# A helical minibinder against a Bacteroidales single-stranded DNA-binding protein

The target was a single-stranded DNA-binding protein from Bacteroidales, of a class that coats exposed DNA strands. The site comprised a face of β-strands and an adjoining loop, approached by helices 2 and 3 of an 88-residue minibinder. All structures and outcomes here were computed, and none was tested at the bench.

Target sequence: MKKFENTFAVSGFVGRDAEIRQFANTSVARFSMAVGRTEKSGDESTRISAFMNIEAWRKNEKAESFDILTKGSLITVEGHFKPEEWTDADGVKHNRVILVATRFYPTADKEQKAEKQEKES

Starting binder: GIEEIIRILLRFISVDELERKIYRIYMRIQDEIYDAFYYYPNNNGYPLTPPQQKIFDILMKILEEMFERFIRIIRRIDRERRARRAAA

Folding the sequences together gives this model.
Amino acid sequence: MKKFENTFAVSGFVGRDAEIRQFANTSVARFSMAVGRTEKSGDESTRISAFMNIEAWRKNEKAESFDILTKGSLITVEGHFKPEEWTDADGVKHNRVILVATRFYPTADKEQKAEKQEKES
Amino acid sequence: GIEEIIRILLRFISVDELERKIYRIYMRIQDEIYDAFYYYPNNNGYPLTPPQQKIFDILMKILEEMFERFIRIIRRIDRERRARRAAA
């Protein structure tokens, strides 16, 4: 039996406060993160990043975990890609990728997070 | 009307599945409106003018109100179904 890998892990700053919506049994949070890598070329290194949208789903009784998803928070997200396909009215097929967070948590320990919150809250 | 359609759909799919489908459509339309105002071909990333901002805000509000109406109806129907099961 073949196992097909579909996971990602990224760390970065939340770009804006999460938009949270409550449904009958679950809630969703949608937020953005600065995602990128530092790349080296010879003696120089550069940081290339862009904001990417991520969504997370929780049962309603666990939605307070979304409270850390605030602008400027430094978090780590582990998740998977969810492909989405549709055909428009003209018959043209479209494809996009949704980043779904399975786990998310502060990257910095308590001291680093406290310093960051003071500057950004 | 809308309530009758939702009741019919819920005979075939779960409340969670219907809410997820409605949310996905809502997010797609929201992204389309955002792109139309900010990136193509109107502003190329520049801030919206006050008239553009007002129109954008109105369209987003209409979309939000439609979405919330659907969700409220779904939740009400779900509460009714749970109450019937609890009474049995």
């Amino acid at each position: 039996m073949k196992k097909f890998e579909n996971t990602f892990a990224v760390s970065g700053f939340v770009g804006r406060d999460a938009e949270i919506r409550q449904f009958a049994n679950t809630s969703v949070a949608r937020f953005s993160m600065a995602v990128g890598r530092t790349e080296k070329s010879g003696d120089e290194s550069t940081r290339i990043s862009a904001f990417m949208n991520i969504e997370a789903w929780r049962k309603n009784e666990k939605a307070e975990s979304f409270d850390i998803l605030t602008k400027g928070s430094l978090i780590t997200v582990e998740g998977h890609f969810k492909p989405e396909e549709w055909t428009d009215a003209d018959g043209v097929k479209h494809n996009r990728v949704i980043l779904v967070a399975t786990r998310f948590y502060p990257t910095a320990d308590k001291e680093q997070k406290a310093e960051k919150q003071e500057k950004e809250s | 009307g809308i309530e009758e359609i939702i009741r019919i759909l819920l005979r075939f799919i779960s409340v969670d599945e219907l809410e997820r489908k409605i949310y996905r459509i809502y997010m797609r339309i929201q992204d389309e409106i955002y792109d139309a105002f900010y990136y193509y071909p109107n502003n190329n990333g520049y801030p919206l003018t006050p008239p553009q901002q007002k129109i954008f805000d109105i369209l987003m509000k209409i979309l939000e109100e439609m979405f919330e109406r659907f969700i409220r109806i779904i939740r009400r129907i779900d509460r009714e179904r749970r109450a019937r099961r609890a009474a049995a």

Each variant was compared with the parent sequence, meaning the best design up to that point. Residues belong to the binder unless marked as the target's.

## The middle of helix 2

Gln30→Asn shortened a side chain that had no stable contact with the target. Predicted affinity improved, and the variant became the parent sequence. Asn30 made no stable contact either, so the contacts did not explain the gain.

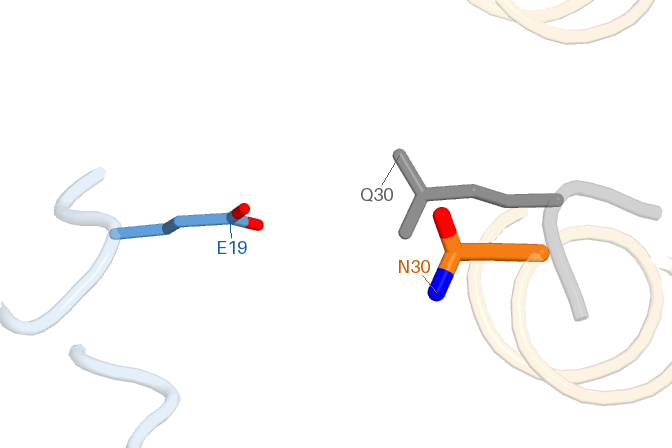
Gln30→Asn with target Glu19, showing the old side chain in gray, the new one in orange and the target in blue. Only one of the repeated predictions is pictured each time, with dashes for its possible hydrogen bonds; the text follows the consensus of the predictions, so the two can differ.

Tyr26→Ile replaced a ring that lay against target Arg21 and hydrogen-bonded to it. Applied to the parent sequence, it was about binding-neutral in the model and was not kept. Ile26 had no lasting target contact, suggesting that the tyrosine's interactions were dispensable.

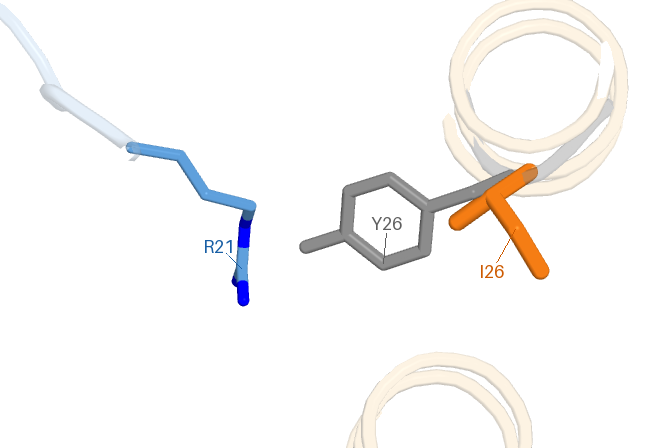
Tyr26→Ile with target Arg21.

Arg28→Lys changed a residue that formed a salt bridge with target Glu84 and rested on target Trp86. It amounted to a predicted downgrade to binding. Lysine kept the bridge but lost the tryptophan, probably because it lacks the flat guanidinium group that lies well against aromatic rings.

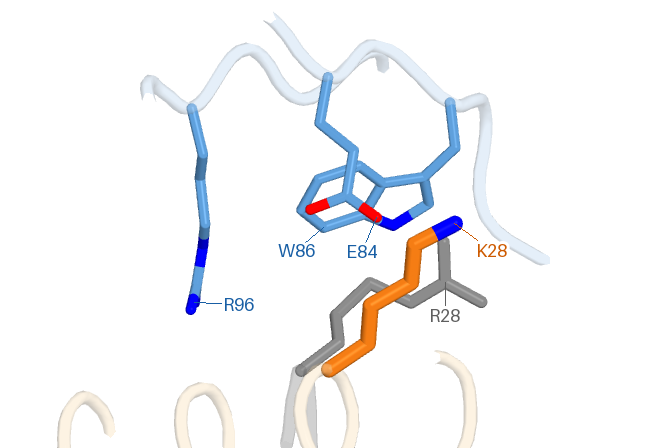
Arg28→Lys with target Glu84, Trp86 and Arg96.

## The target's loop and charged strands

Glu19→Val/Arg28→Gln altered the same arginine along with Glu19, which touched target Phe23 and Ala24 and hydrogen-bonded to the latter's backbone. The model suggested far lower affinity than before. It could not place the binder reliably, and the loss could not be assigned to either substitution.

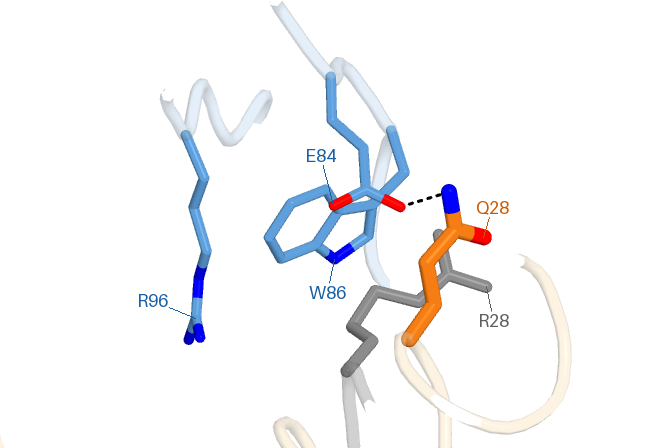
Arg28→Gln with target Glu84, Trp86 and Arg96.

Glu19→Gln on its own removed the charge from that loop contact while preserving its size. Predicted affinity was compromised. Gln19 retained the backbone hydrogen bond and target Phe23 but no longer nestled against target Ala24, so the carboxylate may have held the loop more snugly.

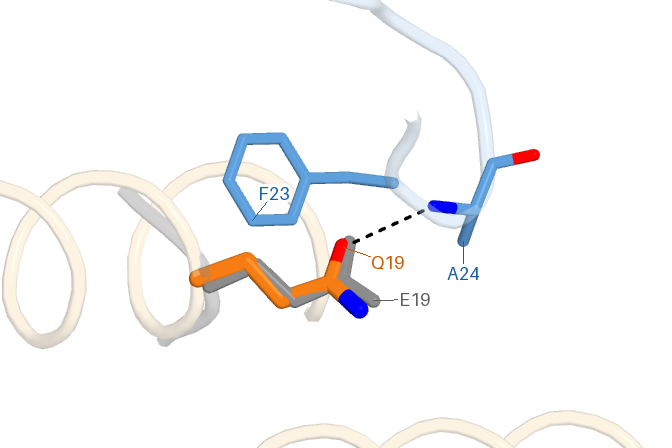
Glu19→Gln with target Phe23 and Ala24.

Phe67→His changed a helix 3 ring that sat against target Arg21 and Phe23. It strongly disfavored binding in the model, and no dependable pose emerged. A smaller, more polar ring was presumably a poor partner for the target's phenylalanine.

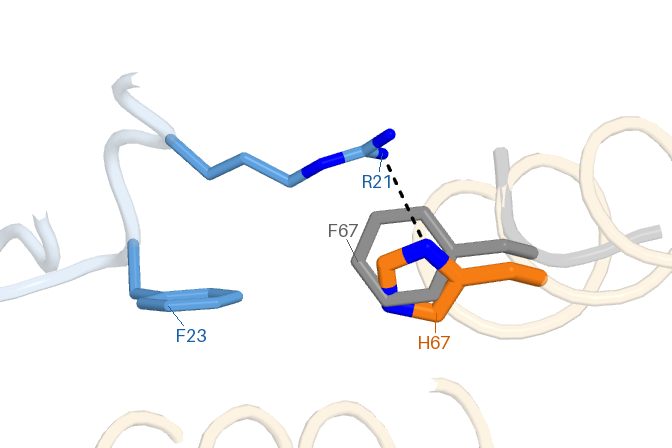
Phe67→His with target Arg21 and Phe23.

Asp31→Pro replaced an acid that bridged target Arg30 and Arg96. This was a predicted downgrade. Pro31 only grazed target Arg96; losing the salt bridges was the likely cause, and proline may also have strained the helix.

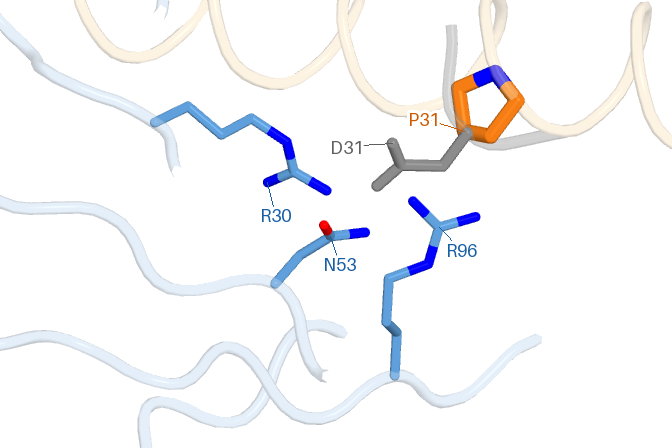
Asp31→Pro with target Arg30, Asn53 and Arg96.

Val15→Trp enlarged a residue that just brushed target Ala24. The model left affinity far lower than before. Trp15 made fuller contact with that alanine, so the contacts offered no clear explanation, although its bulk may have crowded the loop.

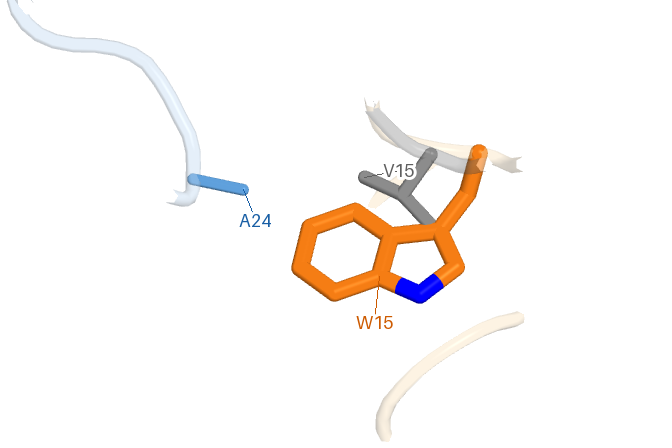
Val15→Trp with target Ala24.

## Helix 2 across the strand face

Tyr26→Leu/Met27→Leu replaced the tyrosine at target Arg21 and a methionine lying against target Arg30. Predicted affinity was severely compromised. Leu26 lost contact while Leu27 kept it. Elsewhere, Asp16 rearranged its hydrogen bonds, Tyr23 left target Trp57 and Ile71 left target Phe23. The binder apparently shifted, though neither leucine could be singled out.

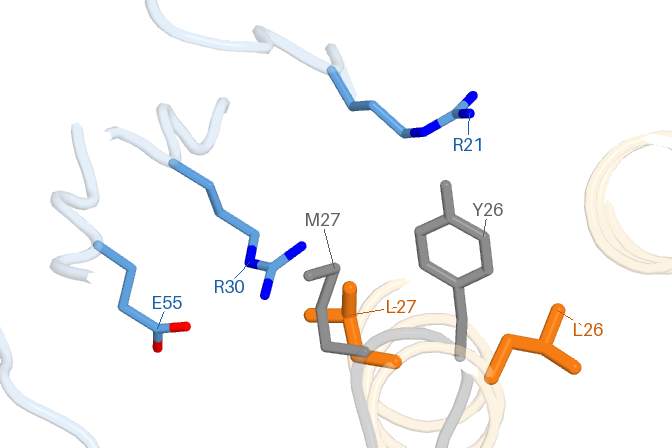
Tyr26→Leu/Met27→Leu with target Arg21, Arg30 and Glu55.

Arg28→Asp reversed the charge facing target Glu84 and Trp86. Applied to the parent sequence, it was predicted to disfavor binding heavily. Asp28 bridged to target Arg96 but lost the tryptophan and sat near the like-charged glutamate. As with lysine, the result suggested that this position needed both positive charge and ring contact.

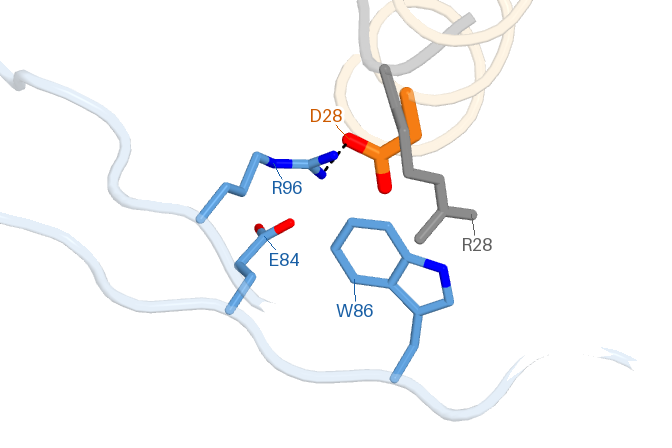
Arg28→Asp with target Glu84, Trp86 and Arg96.

Asp16→His/Asp31→Lys removed the acid hydrogen-bonded to target Asn25 and the one paired with target Arg30 and Arg96. It was a large predicted downgrade, with no trustworthy pose. Repulsion between lysine and the arginines was plausible, but the histidine could also have contributed.

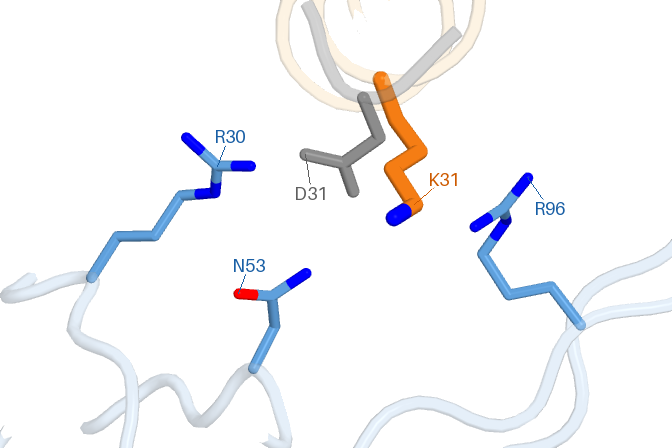
Asp31→Lys with target Arg30, Asn53 and Arg96.

Met27→Thr put a short, polar side chain in place of the methionine against target Arg30. The model suggested higher affinity than before, and this became the parent sequence. Thr27 kept that contact and added a hydrogen bond to target Arg96, a possible source of the gain, although Arg28 now also lay near that positive charge.

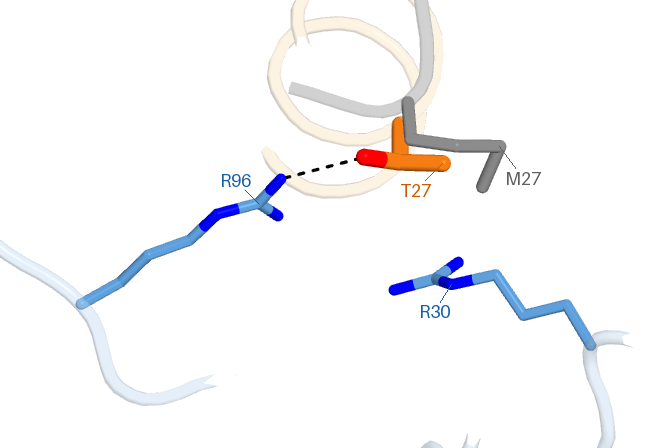
Met27→Thr with target Arg30 and Arg96.

Arg24→Lys changed a residue that bridged target Glu55 and touched target Glu84 and Ile98, close to the like charges of target Lys82 and Arg96. Predicted affinity was compromised. Lys24 paired with target Glu84 instead, giving up target Glu55 and Ile98, and several loop contacts lapsed. Arginine's reach probably helped keep the helix in register.

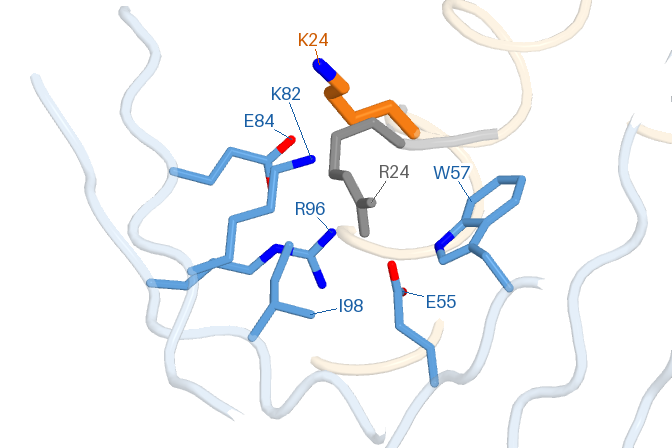
Arg24→Lys with target Glu55, Trp57, Lys82, Glu84, Arg96 and Ile98.

## Helix 3 and the edge of the site

Tyr26→Asn/Glu64→Ala changed two partners of target Arg21. The tyrosine then also hydrogen-bonded to target Glu19, while Glu64 bridged the arginine and lay near that same acid. The pair strongly disfavored binding in the model, and neither new residue held a target contact. Since isoleucine had been tolerated at position 26, the lost salt bridge was a suspect, but it was never tested alone.

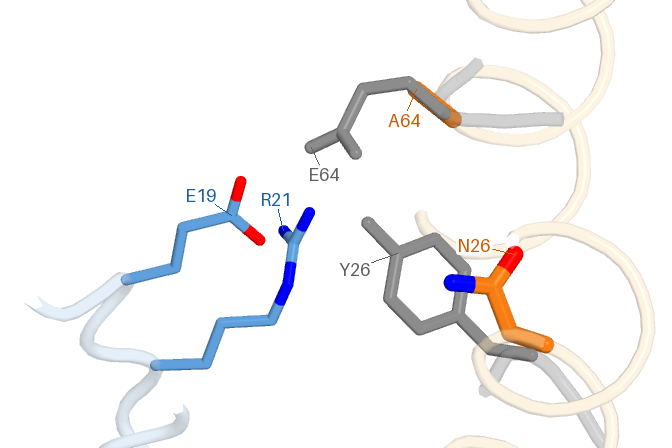
Tyr26→Asn/Glu64→Ala with target Glu19 and Arg21.

Leu63→Ala/Arg82→Glu changed a leucine without stable target contact and an arginine then only skimming target Asn25. The variant was a predicted downgrade. Neither replacement engaged the target; Asp31 gained a hydrogen bond to target Asn53, while Asp16 lost its bond to target Asn25 and Glu19 left target Ala24. Either substitution might have loosened the hold on the loop.

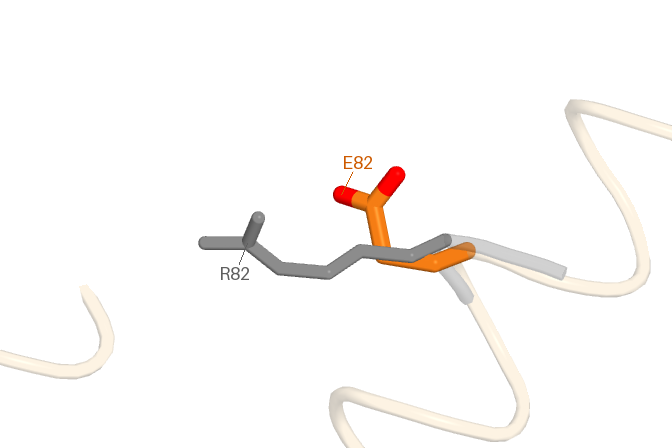
Arg82→Glu, with the old binder laid onto the new pose and no target residue near enough to draw.

Glu68→Val/Arg75→Gln replaced a salt bridge to target Arg21 and an arginine resting on target Phe23. The model put affinity higher than before, and both were carried into the parent sequence. Val68 only grazed the arginine, Gln75 lightly touched target Gln22, Phe23 and Ala24, and Arg28 no longer lay near target Arg96. Reduced repulsion may have helped, but the contacts did not settle the cause or which substitution mattered.

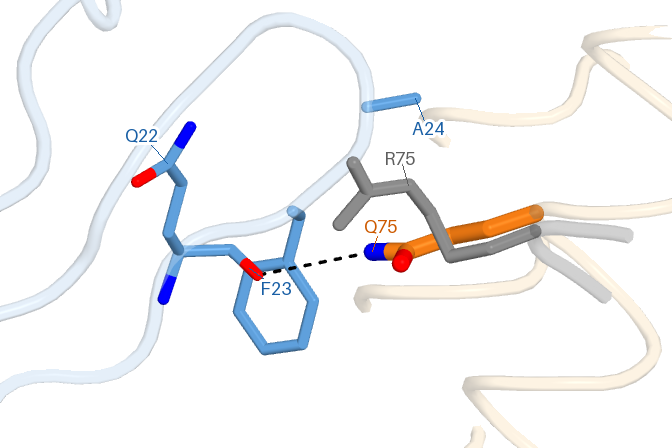
Arg75→Gln with target Gln22, Phe23 and Ala24.

## Along the length of helix 2

Val15→Gln/Asp31→Ala changed the valine brushing target Ala24 and the acid between target Arg30 and Arg96. Predicted affinity was badly compromised. Both new residues made only glancing contact. Arg24 gained a bridge to target Glu84, but Glu19, Thr27 and Arg82 each lost an interaction. The missing acid was a plausible cause, though the glutamine could not be excluded.

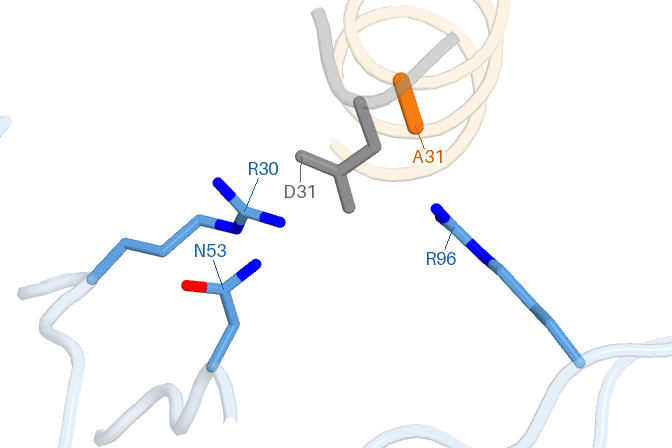
Asp31→Ala with target Arg30, Asn53 and Arg96.

Tyr23→Trp/Asp31→Lys enlarged the ring lying among target Phe23, Val28 and Trp57 and reversed the charge facing target Arg30 and Arg96. Together they were predicted to disfavor binding. Trp23 kept its neighbors, reached target Arg21 and Arg30 and hydrogen-bonded to target Glu55, while Lys31 lost the salt bridges. That loss may have outweighed the broader contact; tryptophan's own effect remained unknown.

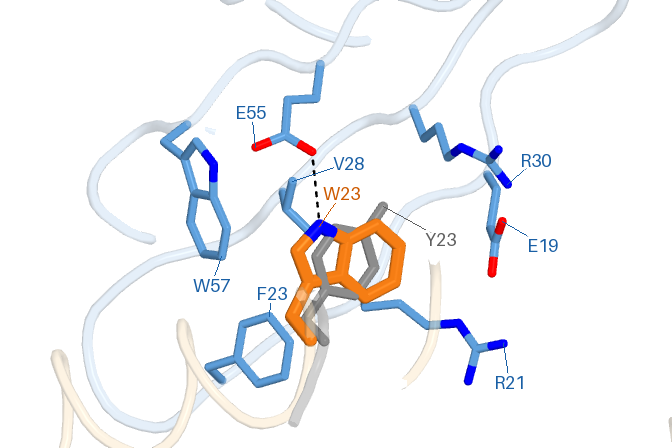
Tyr23→Trp with target Glu19, Arg21, Phe23, Val28, Arg30, Glu55 and Trp57.

Arg20→Gln neutralized a residue leaning on target Trp57. It was a roughly neutral substitution for predicted binding and was not kept. Gln20 preserved the contact, suggesting that charge mattered little there.

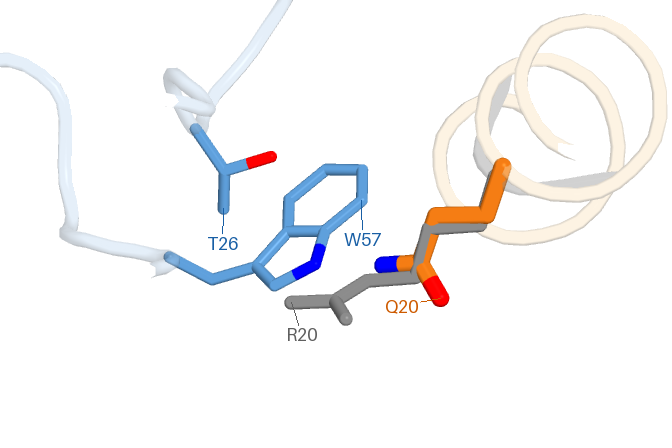
Arg20→Gln with target Thr26 and Trp57.

## The interface as a whole

The best design carried Met27→Thr/Gln30→Asn/Glu68→Val/Arg75→Gln. It was predicted to bind far better than the starting binder, with a confidently modelled interface.

Final binder: GIEEIIRILLRFISVDELERKIYRIYTRINDEIYDAFYYYPNNNGYPLTPPQQKIFDILMKILEEMFVRFIRIIQRIDRERRARRAAA

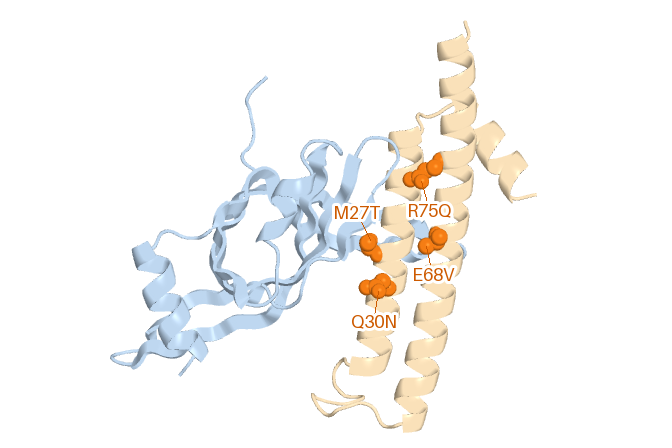
The final complex, with the target in pale blue, the binder in pale orange and side chains that differ from the start as orange spheres.

On the strands, the predictions favored arginine at position 24, reaching target Glu55 and Ile98, and at 28, spanning target Glu84 and Trp86. They favored aspartate at 31, opposite target Arg30 and Arg96: every variant lacking it fared worse, though most carried a second substitution. Threonine was preferred to methionine at 27, even though its hydrogen bond to target Arg96 did not persist in the final model.

At the loop, the predictions favored Phe67 against target Phe23 and Glu19 at the backbone of target Ala24. Tyr23 and Ile71 completed the hydrophobic cluster, Asp16 and Arg82 bonded to target Asn25, and Glu64 paired with target Arg21, although none of these was varied alone. Positions 20 and 26 tolerated glutamine and isoleucine respectively, Asn30 was preferred, and Val68 and Gln75 were favored as a pair.

The predictions argued against lysine in place of Arg24 or Arg28, an acid at 28, proline at 31, histidine at 67 and a bulky ring at 15.